# Fitting a nanobody to ribosomal protein bS20

How does a binder grip a surface crowded with positive charge? The helical site on small ribosomal subunit protein bS20 is rich in lysine and arginine, whose charged tips sit on long hydrocarbon stems, with a few hydrophobic residues and a glutamate among them. A nanobody can pair with the charges, rest against the nonpolar parts, or mix the two.

Target sequence: MATHRSAEKRDRQNKKRRARNAAVKSQTKTEIKKVLAAVESKDGESSERALKAAVRVIKKAASKGVYHKNNASRKVSRLTRKVAALKKA

Starting nanobody: QVQLVESGGGSVQAGGSLRLSCAASGKTSSVEAYGWFRQAPGKEREGVAALLPDFGITYYADSVKGRFTVSLDNAKNTVYLQMNSLKPEDTALYYCAAVNPLRSFVLRVSTYDYWGQGTQVTVSA

Computed backbone of the complex, before any changes:
């Protein structure tokens, strides 16, 4: 039973990590929603401002380990393409 | 192209719960949004909930927020709508829908290209 206290510590640390990750994911989704709303409105300036903010948050989330870097890159690429398609009127 | 088959509808008393399923097949990896819609007799079809697989983002109509939850099981290519605290006004034919690419607001009927046949939900007072 030498590992019982280590397991409890590990469990508490895992719960804290999950809570932080959930908060970061929620913020990231909020910024992505802003991009999608701006694109839906056909507002090019708002779309670019929102995209810059979302990219910043996505990359920060990846540096914190919330998303794998490949997942983060895919999210950035897909958002960037949607904003770019708006500008090619 | 994408095929959608809804199931899980039925009759339930007010306050009850149901879970609807939408089995998706075909080019499901390209789907940018799944939506759940409903149509009560004499009313227009309305958006209820939507999910964007690439982002894990969900949207809900105000009338169902806090009561309904949309989710996706990627392994089964199945979209779920968990409906809790059901009310008589939730009575409707519920449709699953999908689109690629997503061009407009996710709770708008005209956004979606692919539709299921619907599953009936009846909520008794």
């Amino acid at each position: 039973m030498a590992t019982h206290r280590s397991a409890e510590k590990r469990d508490r640390q895992n719960k804290k990590r999950r809570a932080r990750n959930a908060a970061v994911k929620s913020q990231t989704k909020t910024e992505i929603k802003k991009v999608l709303a701006a694109v839906e409105s056909k507002d090019g300036e708002s779309s670019e401002r929102a995209l810059k903010a979302a990219v910043r948050v996505i990359k920060k989330a990846a540096s914190k380990g919330v998303y794998h870097k490949n997942n983060a890159s895919r999210k950035v690429s897909r958002l960037t393409r949607k904003v770019a398609a708006l500008k090619k009127a | 192209q994408v095929q959608l088959v809804e199931s899980g509808g039925g009759s339930v008393q007010a306050g009850g719960s149901l879970r609807l399923s939408c089995a998706a097949s075909g080019k499901t990896s390209s789907v940018e949004a799944y939506g759940w819609f409903r149509q009560a007799p004499g009313k227009e079809r309305e958006g209820v909930a939507a999910l964007l697989p690439d982002f894990g983002i969900t949207y809900y109509a105000d009338s169902v927020k806090g009561r309904f939850t949309v989710s996706l099981d990627n392994a089964k290519n199945t979209v779920y709508l968990q409906m809790n605290s059901l009310k008589p006004e939730d009575t409707a034919l519920y449709y699953c829908a999908a689109v690629n690419p997503l061009r407009s607001f996710v709770l708008r009927v005209s956004t979606y290209d692919y539709w299921g046949q619907g599953t009936q939900v009846t909520v008794s007072a």

All structures and binding effects here are computed, and none has been tested experimentally. Numbering is sequential along each chain rather than by an antibody scheme. Each candidate changes the nanobody's binding loops (CDRs) and is compared with the incumbent, the best design so far, which stays unless beaten.

## F105H

What happens when histidine replaces phenylalanine in CDR3?

Result: The change is predicted to be neutral. Both rings rest against target Glu40, and the added polarity brings no evident gain.

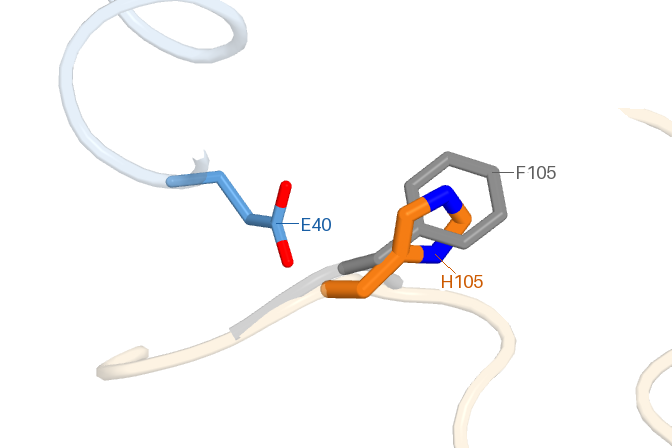
F105H beside Glu40, with the old side chain gray, the new one orange and target residues blue. These views use one predicted model apiece and draw its polar contacts as dashes; the discussion ignores those that don't recur across predictions.

## F55H and L102Y

How do a polar ring in CDR2 and a tyrosine in CDR3 fare?

Result: The pair is predicted to be strongly deleterious. Phe55 lay against target Ile32, Lys75 and Leu79, and the Leu102 backbone hydrogen-bonded to target Lys82. Now no reliable binding pose emerges. Histidine may be too polar for that patch, though either change could be responsible.

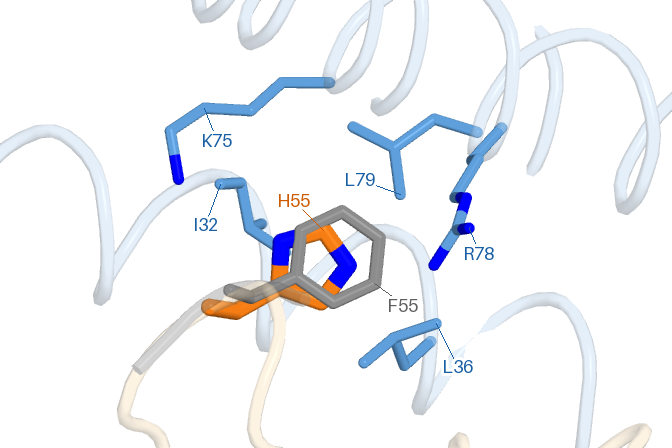
F55H with target Ile32, Leu36, Lys75, Arg78 and Leu79.

## P53V

Can valine stand in for the CDR2 proline?

Result: A strongly deleterious effect is predicted. Pro53 has no lasting target contact, yet the variant finds no convincing pose. Proline restricts the backbone, so it may hold the loop in shape.

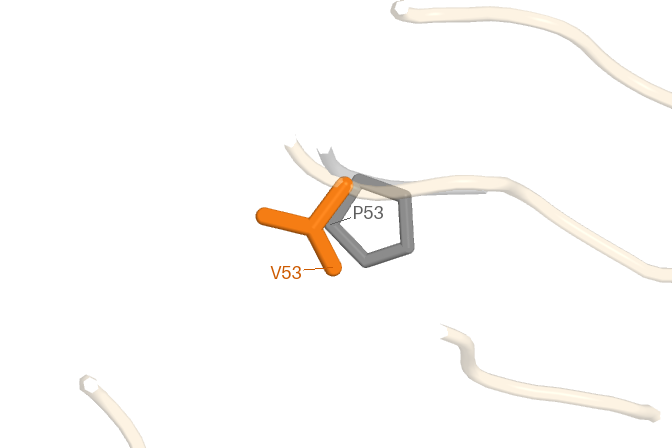
P53V, with no target residue near enough to draw.

## E32D

Does the length of this CDR1 acid matter?

Result: Shortening it is predicted to be deleterious. Asp32 keeps the salt bridge to target Lys82, but that lysine loses its hydrogen bond to the binder's Leu102 backbone. Glutamate's reach probably lets Lys82 meet both partners.

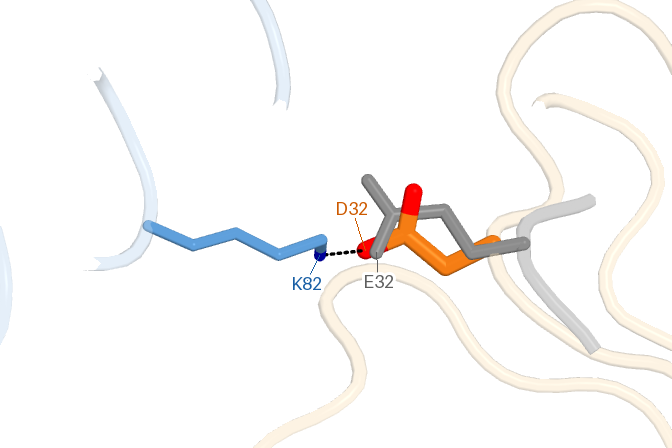
E32D with target Lys82.

## D54T and F55W

What do threonine and tryptophan do side by side in CDR2?

Result: Together they are predicted to be deleterious. Thr54 still touches target Arg78 and bonds through its backbone to target Lys75, but a hydrogen bond replaces the Arg78 salt bridge. Trp55 adds Arg78 to phenylalanine's contacts. Neither change is isolated, but touching more residues need not mean fitting better.

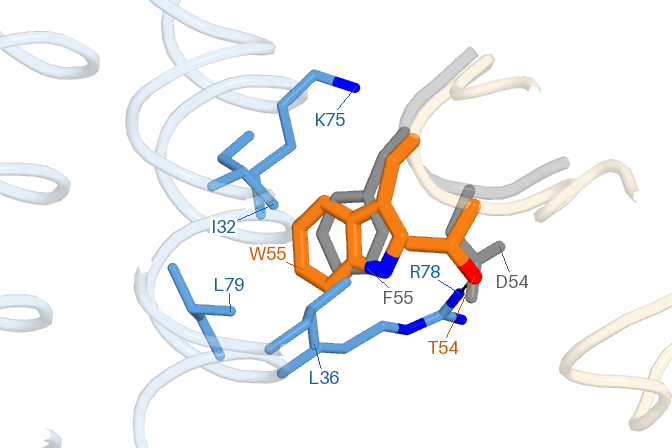
D54T and F55W with target Ile32, Leu36, Lys75, Arg78 and Leu79.

## S30D

What does an extra negative charge in CDR1 do?

Result: Its effect is predicted to be neutral. Neither serine nor aspartate steadily touches the target, so the charge apparently lacks a partner.

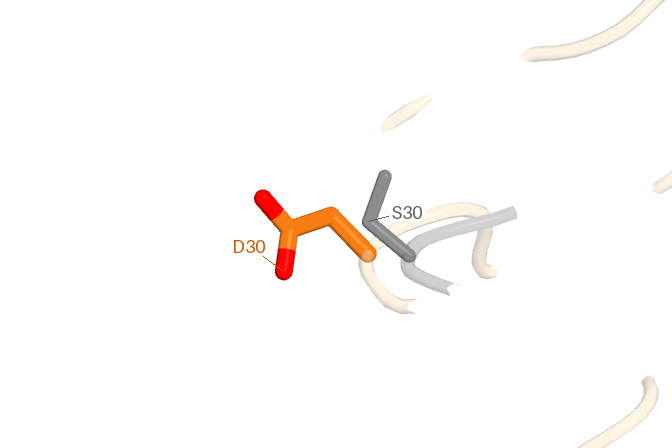
S30D, with no target residue close enough to show.

## G56R and F105V

How does arginine in CDR2 combine with valine in CDR3?

Result: The combination is predicted to be deleterious. Arg56 keeps the backbone hydrogen bond to target Lys29 and Val105 still touches target Glu40, but the binder's Arg108 loses its salt bridge to Glu40. Added positive charge may also suit this basic site poorly.

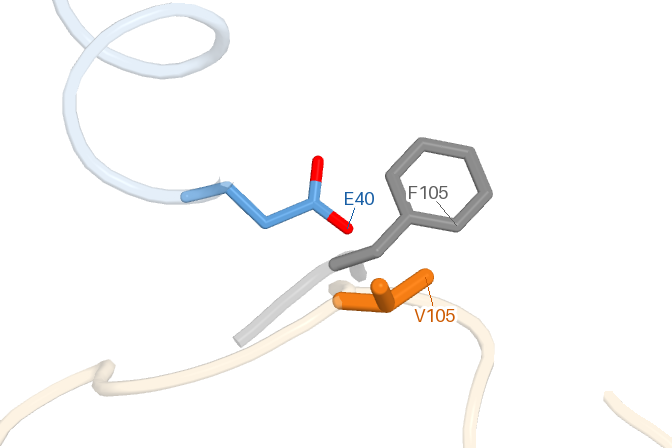
F105V with target Glu40.

## I57Y and F105N

What follows from tyrosine in CDR2 and asparagine in CDR3?

Result: These changes are predicted to be strongly deleterious, leaving no dependable pose. Ile57 fitted against target Lys29, Ile32 and Lys33, and Phe105 against target Glu40. Tyrosine may be too bulky, but this pair cannot establish that.

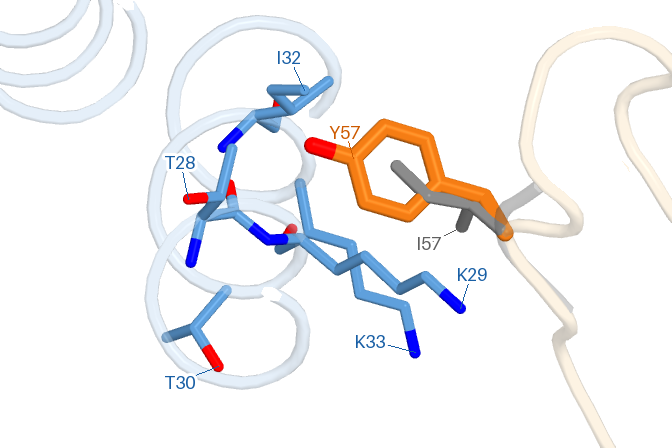
I57Y overlaid on the earlier design's pose, with target Thr28, Lys29, Thr30, Ile32 and Lys33.

## Y59Q

Can glutamine do the job of this CDR2 tyrosine?

Result: The swap is predicted to be strongly deleterious, and the binder's placement becomes uncertain. Tyr59 lay against target Lys33. A flat ring probably supports the lysine's stem better than a flexible amide does.

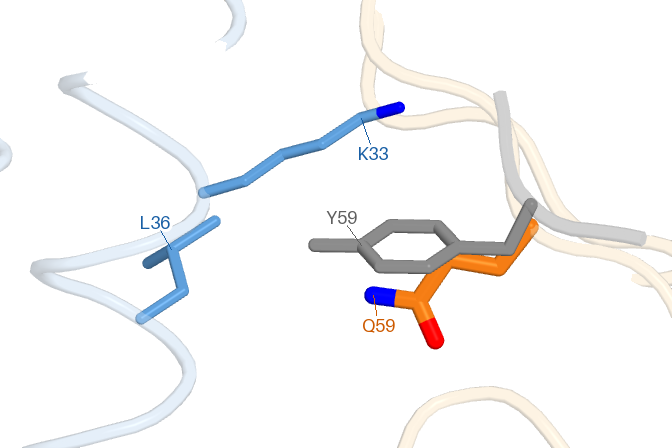
Y59Q with target Lys33 and Leu36.

## F55H and L102F

How does histidine at 55 fare alongside phenylalanine at 102?

Result: This pairing is predicted to be strongly deleterious. Without a credible pose, neither Phe55's hydrophobic contacts nor Leu102's backbone bond has a clear replacement. Both His55 candidates also put a ring at 102, so the cause remains unresolved.

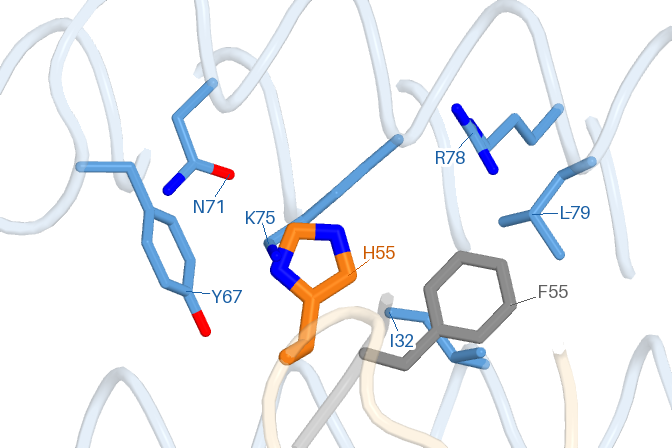
F55H laid onto the earlier design's pose, with target Ile32, Tyr67, Asn71, Lys75, Arg78 and Leu79.

## R103Y and R108S

What if CDR3 gives up these arginines?

Result: The net effect is predicted to be neutral. Tyr103 reaches target Val39, where arginine had no steady contact, while Ser108 gives up the salt bridge to target Glu40. The effects may cancel, or both may be small.

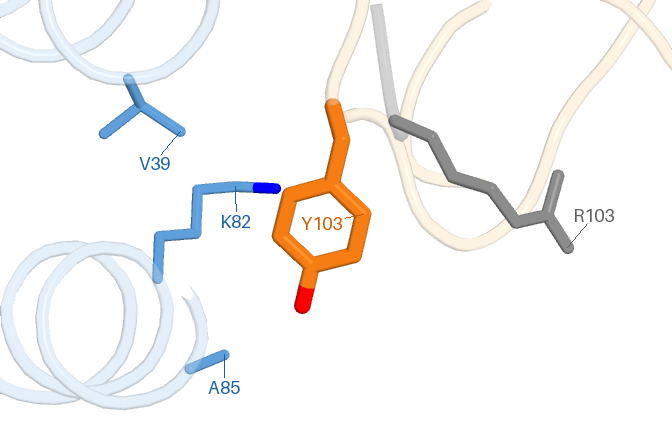
R103Y with target Val39, Lys82 and Ala85.

## I57Y

What does tyrosine at 57 do alone?

Result: By itself it is predicted to be strongly deleterious, again with no reliable pose. It can therefore account for the earlier outcome with F105N. The space beside target Lys29, Ile32 and Lys33 seems too tight for the ring.

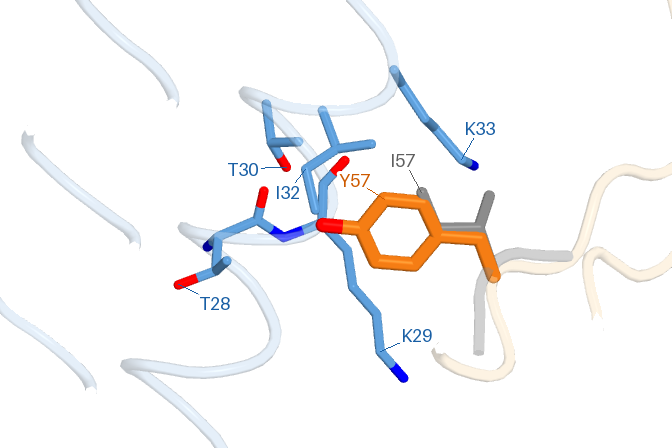
I57Y placed on the earlier design's pose, with target Thr28, Lys29, Thr30, Ile32 and Lys33.

## L102I and F105Y

How does CDR3 respond to two conservative swaps?

Result: They are predicted to be deleterious. Tyr105 makes a backbone hydrogen bond to target Glu40, but Ile102 loses the bond to target Lys82 and the binder's Arg108 loses its salt bridge. Branching near the backbone at 102 may shift the loop, although neither change is isolated.

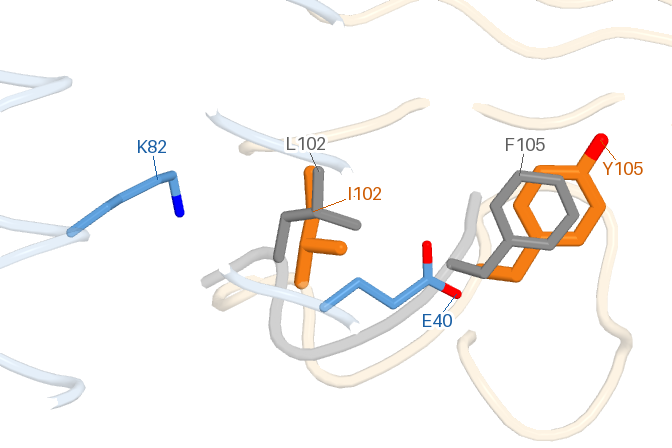
L102I and F105Y with target Glu40 and Lys82.

## D54W

What happens when a large ring replaces the CDR2 aspartate?

Result: The change is predicted to be beneficial, and this candidate becomes the incumbent. Trp54 rests on target Arg78 without the salt bridge, and its backbone bond to target Lys75 is not consistently seen. Covering the arginine may be worth more than a charge pair that competes with water.

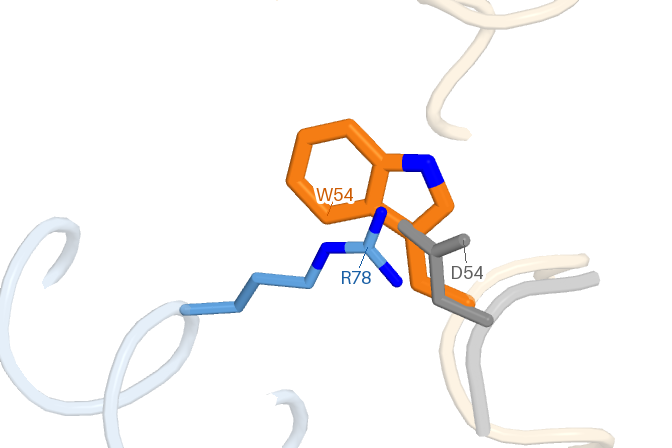
D54W with target Arg78.

## G56Y and P101D

How do tyrosine in CDR2 and aspartate in CDR3 affect the new incumbent?

Result: The pair is predicted to be strongly deleterious, with no settled pose. Gly56 made a backbone bond to target Lys29, while Pro101 had no steady contact. Glycine and proline both shape loops, so either loss could matter.

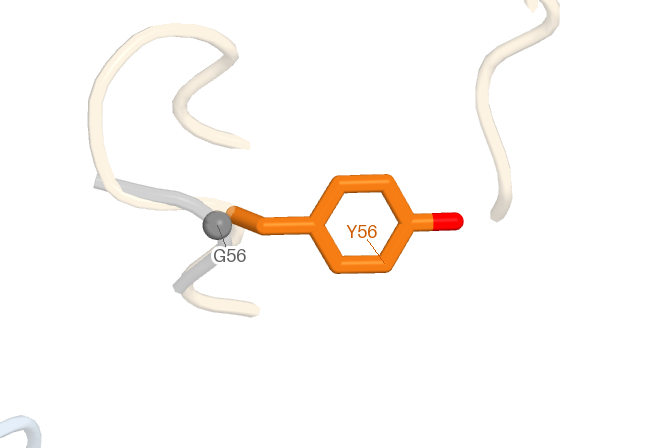
G56Y, with no target residue within drawing range.

## W54E and F55M

What if glutamate and methionine replace the adjacent CDR2 rings?

Result: The exchange is predicted to be neutral. Glu54 touches target Arg74 and Arg78, forming a salt bridge to Arg74 and a backbone bond to target Lys75. Met55 preserves phenylalanine's contacts with target Ile32, Lys75, Arg78 and Leu79, suggesting that a ring is not essential there.

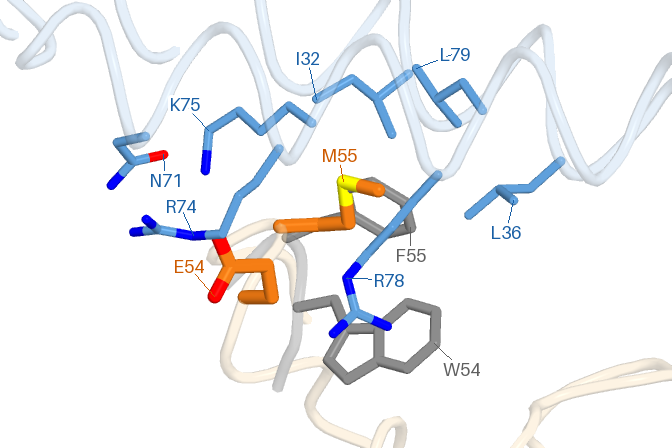
W54E and F55M with target Ile32, Leu36, Asn71, Arg74, Lys75, Arg78 and Leu79.

## F55R

Can arginine take phenylalanine's place in CDR2?

Result: A strongly deleterious effect is predicted, and no trustworthy pose remains. The likely problem is a positive charge pressed against target Ile32 and Leu79, close to the like-charged Lys75 and Arg78.

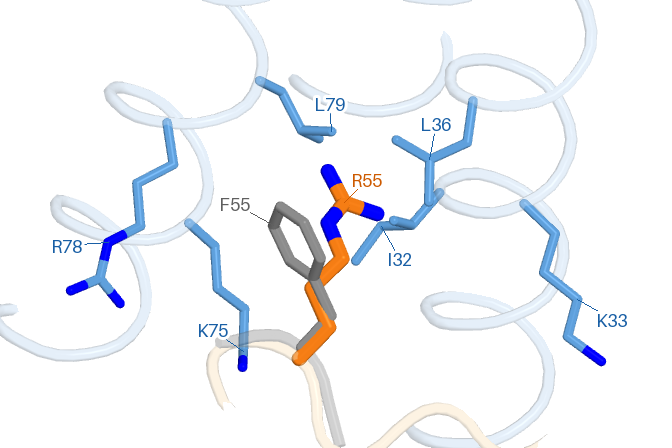
F55R superimposed on the earlier design's pose, with target Ile32, Lys33, Leu36, Lys75, Arg78 and Leu79.

## I57V and F105H

How does valine in CDR2 work with histidine in CDR3?

Result: The pair is predicted to be beneficial and is carried forward with Trp54. Val57 keeps target Lys29 and Lys33 but releases Ile32, while the binder's Phe55 gains target Leu36. His105 rests on and backbone-bonds to target Glu40, which Phe105 only grazed in the incumbent. Valine may let CDR2 settle closer, but it is never tested alone, and F105H was neutral on a different background.

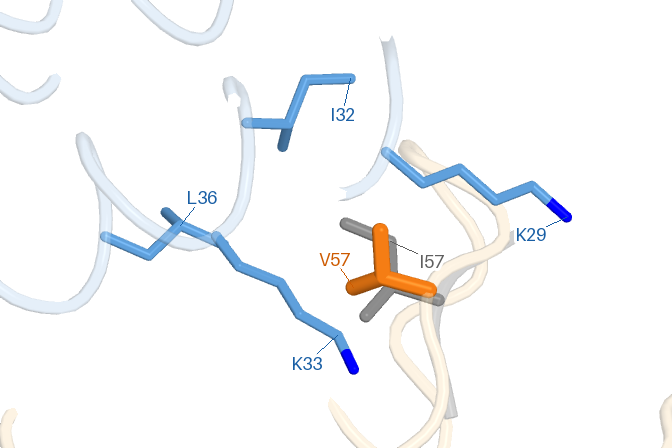
I57V with target Lys29, Ile32, Lys33 and Leu36.

## W54M

What does a flexible nonpolar chain do at 54?

Result: Methionine is predicted to be beneficial and joins the incumbent. It keeps the backbone bond to target Lys75 and extends tryptophan's packing from Arg78 to Arg74 and Lys75, probably by following their stems. The binder's Glu32 also gains a salt bridge to target Arg78.

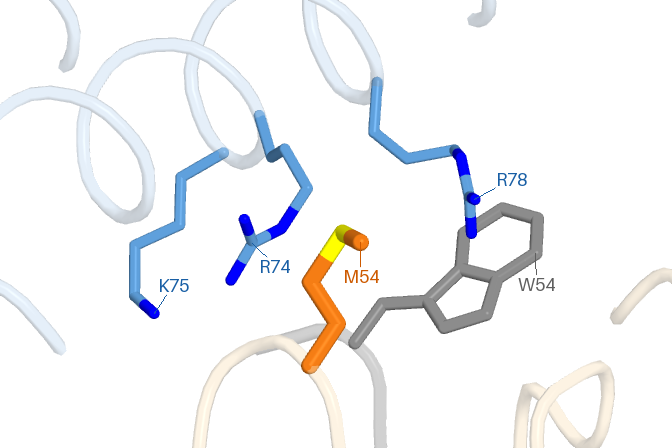
W54M with target Arg74, Lys75 and Arg78.

## What this target wants

The best design carries D54M, I57V and F105H. It is predicted to bind far better than the start, with a confidently modeled interface.

Final nanobody: QVQLVESGGGSVQAGGSLRLSCAASGKTSSVEAYGWFRQAPGKEREGVAALLPMFGVTYYADSVKGRFTVSLDNAKNTVYLQMNSLKPEDTALYYCAAVNPLRSHVLRVSTYDYWGQGTQVTVSA

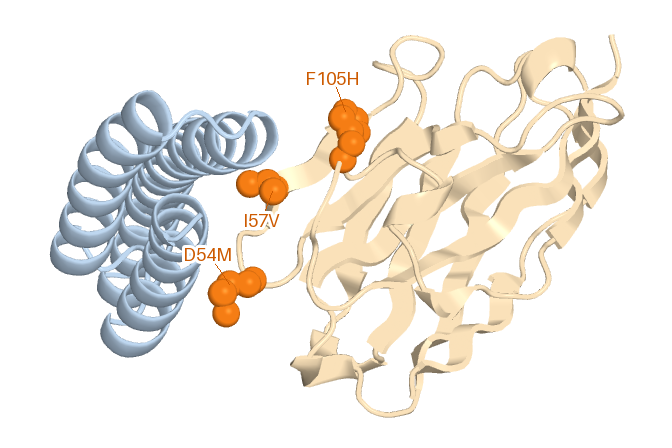
The final complex, with the target pale blue, the binder pale orange and side chains that differ from the start as orange spheres.

The predictions favor letting CDR2 carry the interface through nonpolar contact. That means flexible Met54 along target Arg74, Lys75 and Arg78, hydrophobic Phe55 on target Ile32, Leu36 and Leu79, a compact residue such as Val57, and aromatic Tyr59 against target Lys33. The backbones of binder Gly56 and Thr58 add hydrogen bonds to target Lys29 and Lys33.

Outside CDR2, the models favor the reach of Glu32, which pairs with target Arg78 and Lys82, and the Leu102 backbone bond to Lys82. Position 105 accepts histidine against target Glu40.

They disfavor positive charge at 55, a bulky ring at 57, a shorter acid at 32, and the loss of Pro53 or the Tyr59 ring. An acid with no partner brings no predicted gain, even against so basic a target.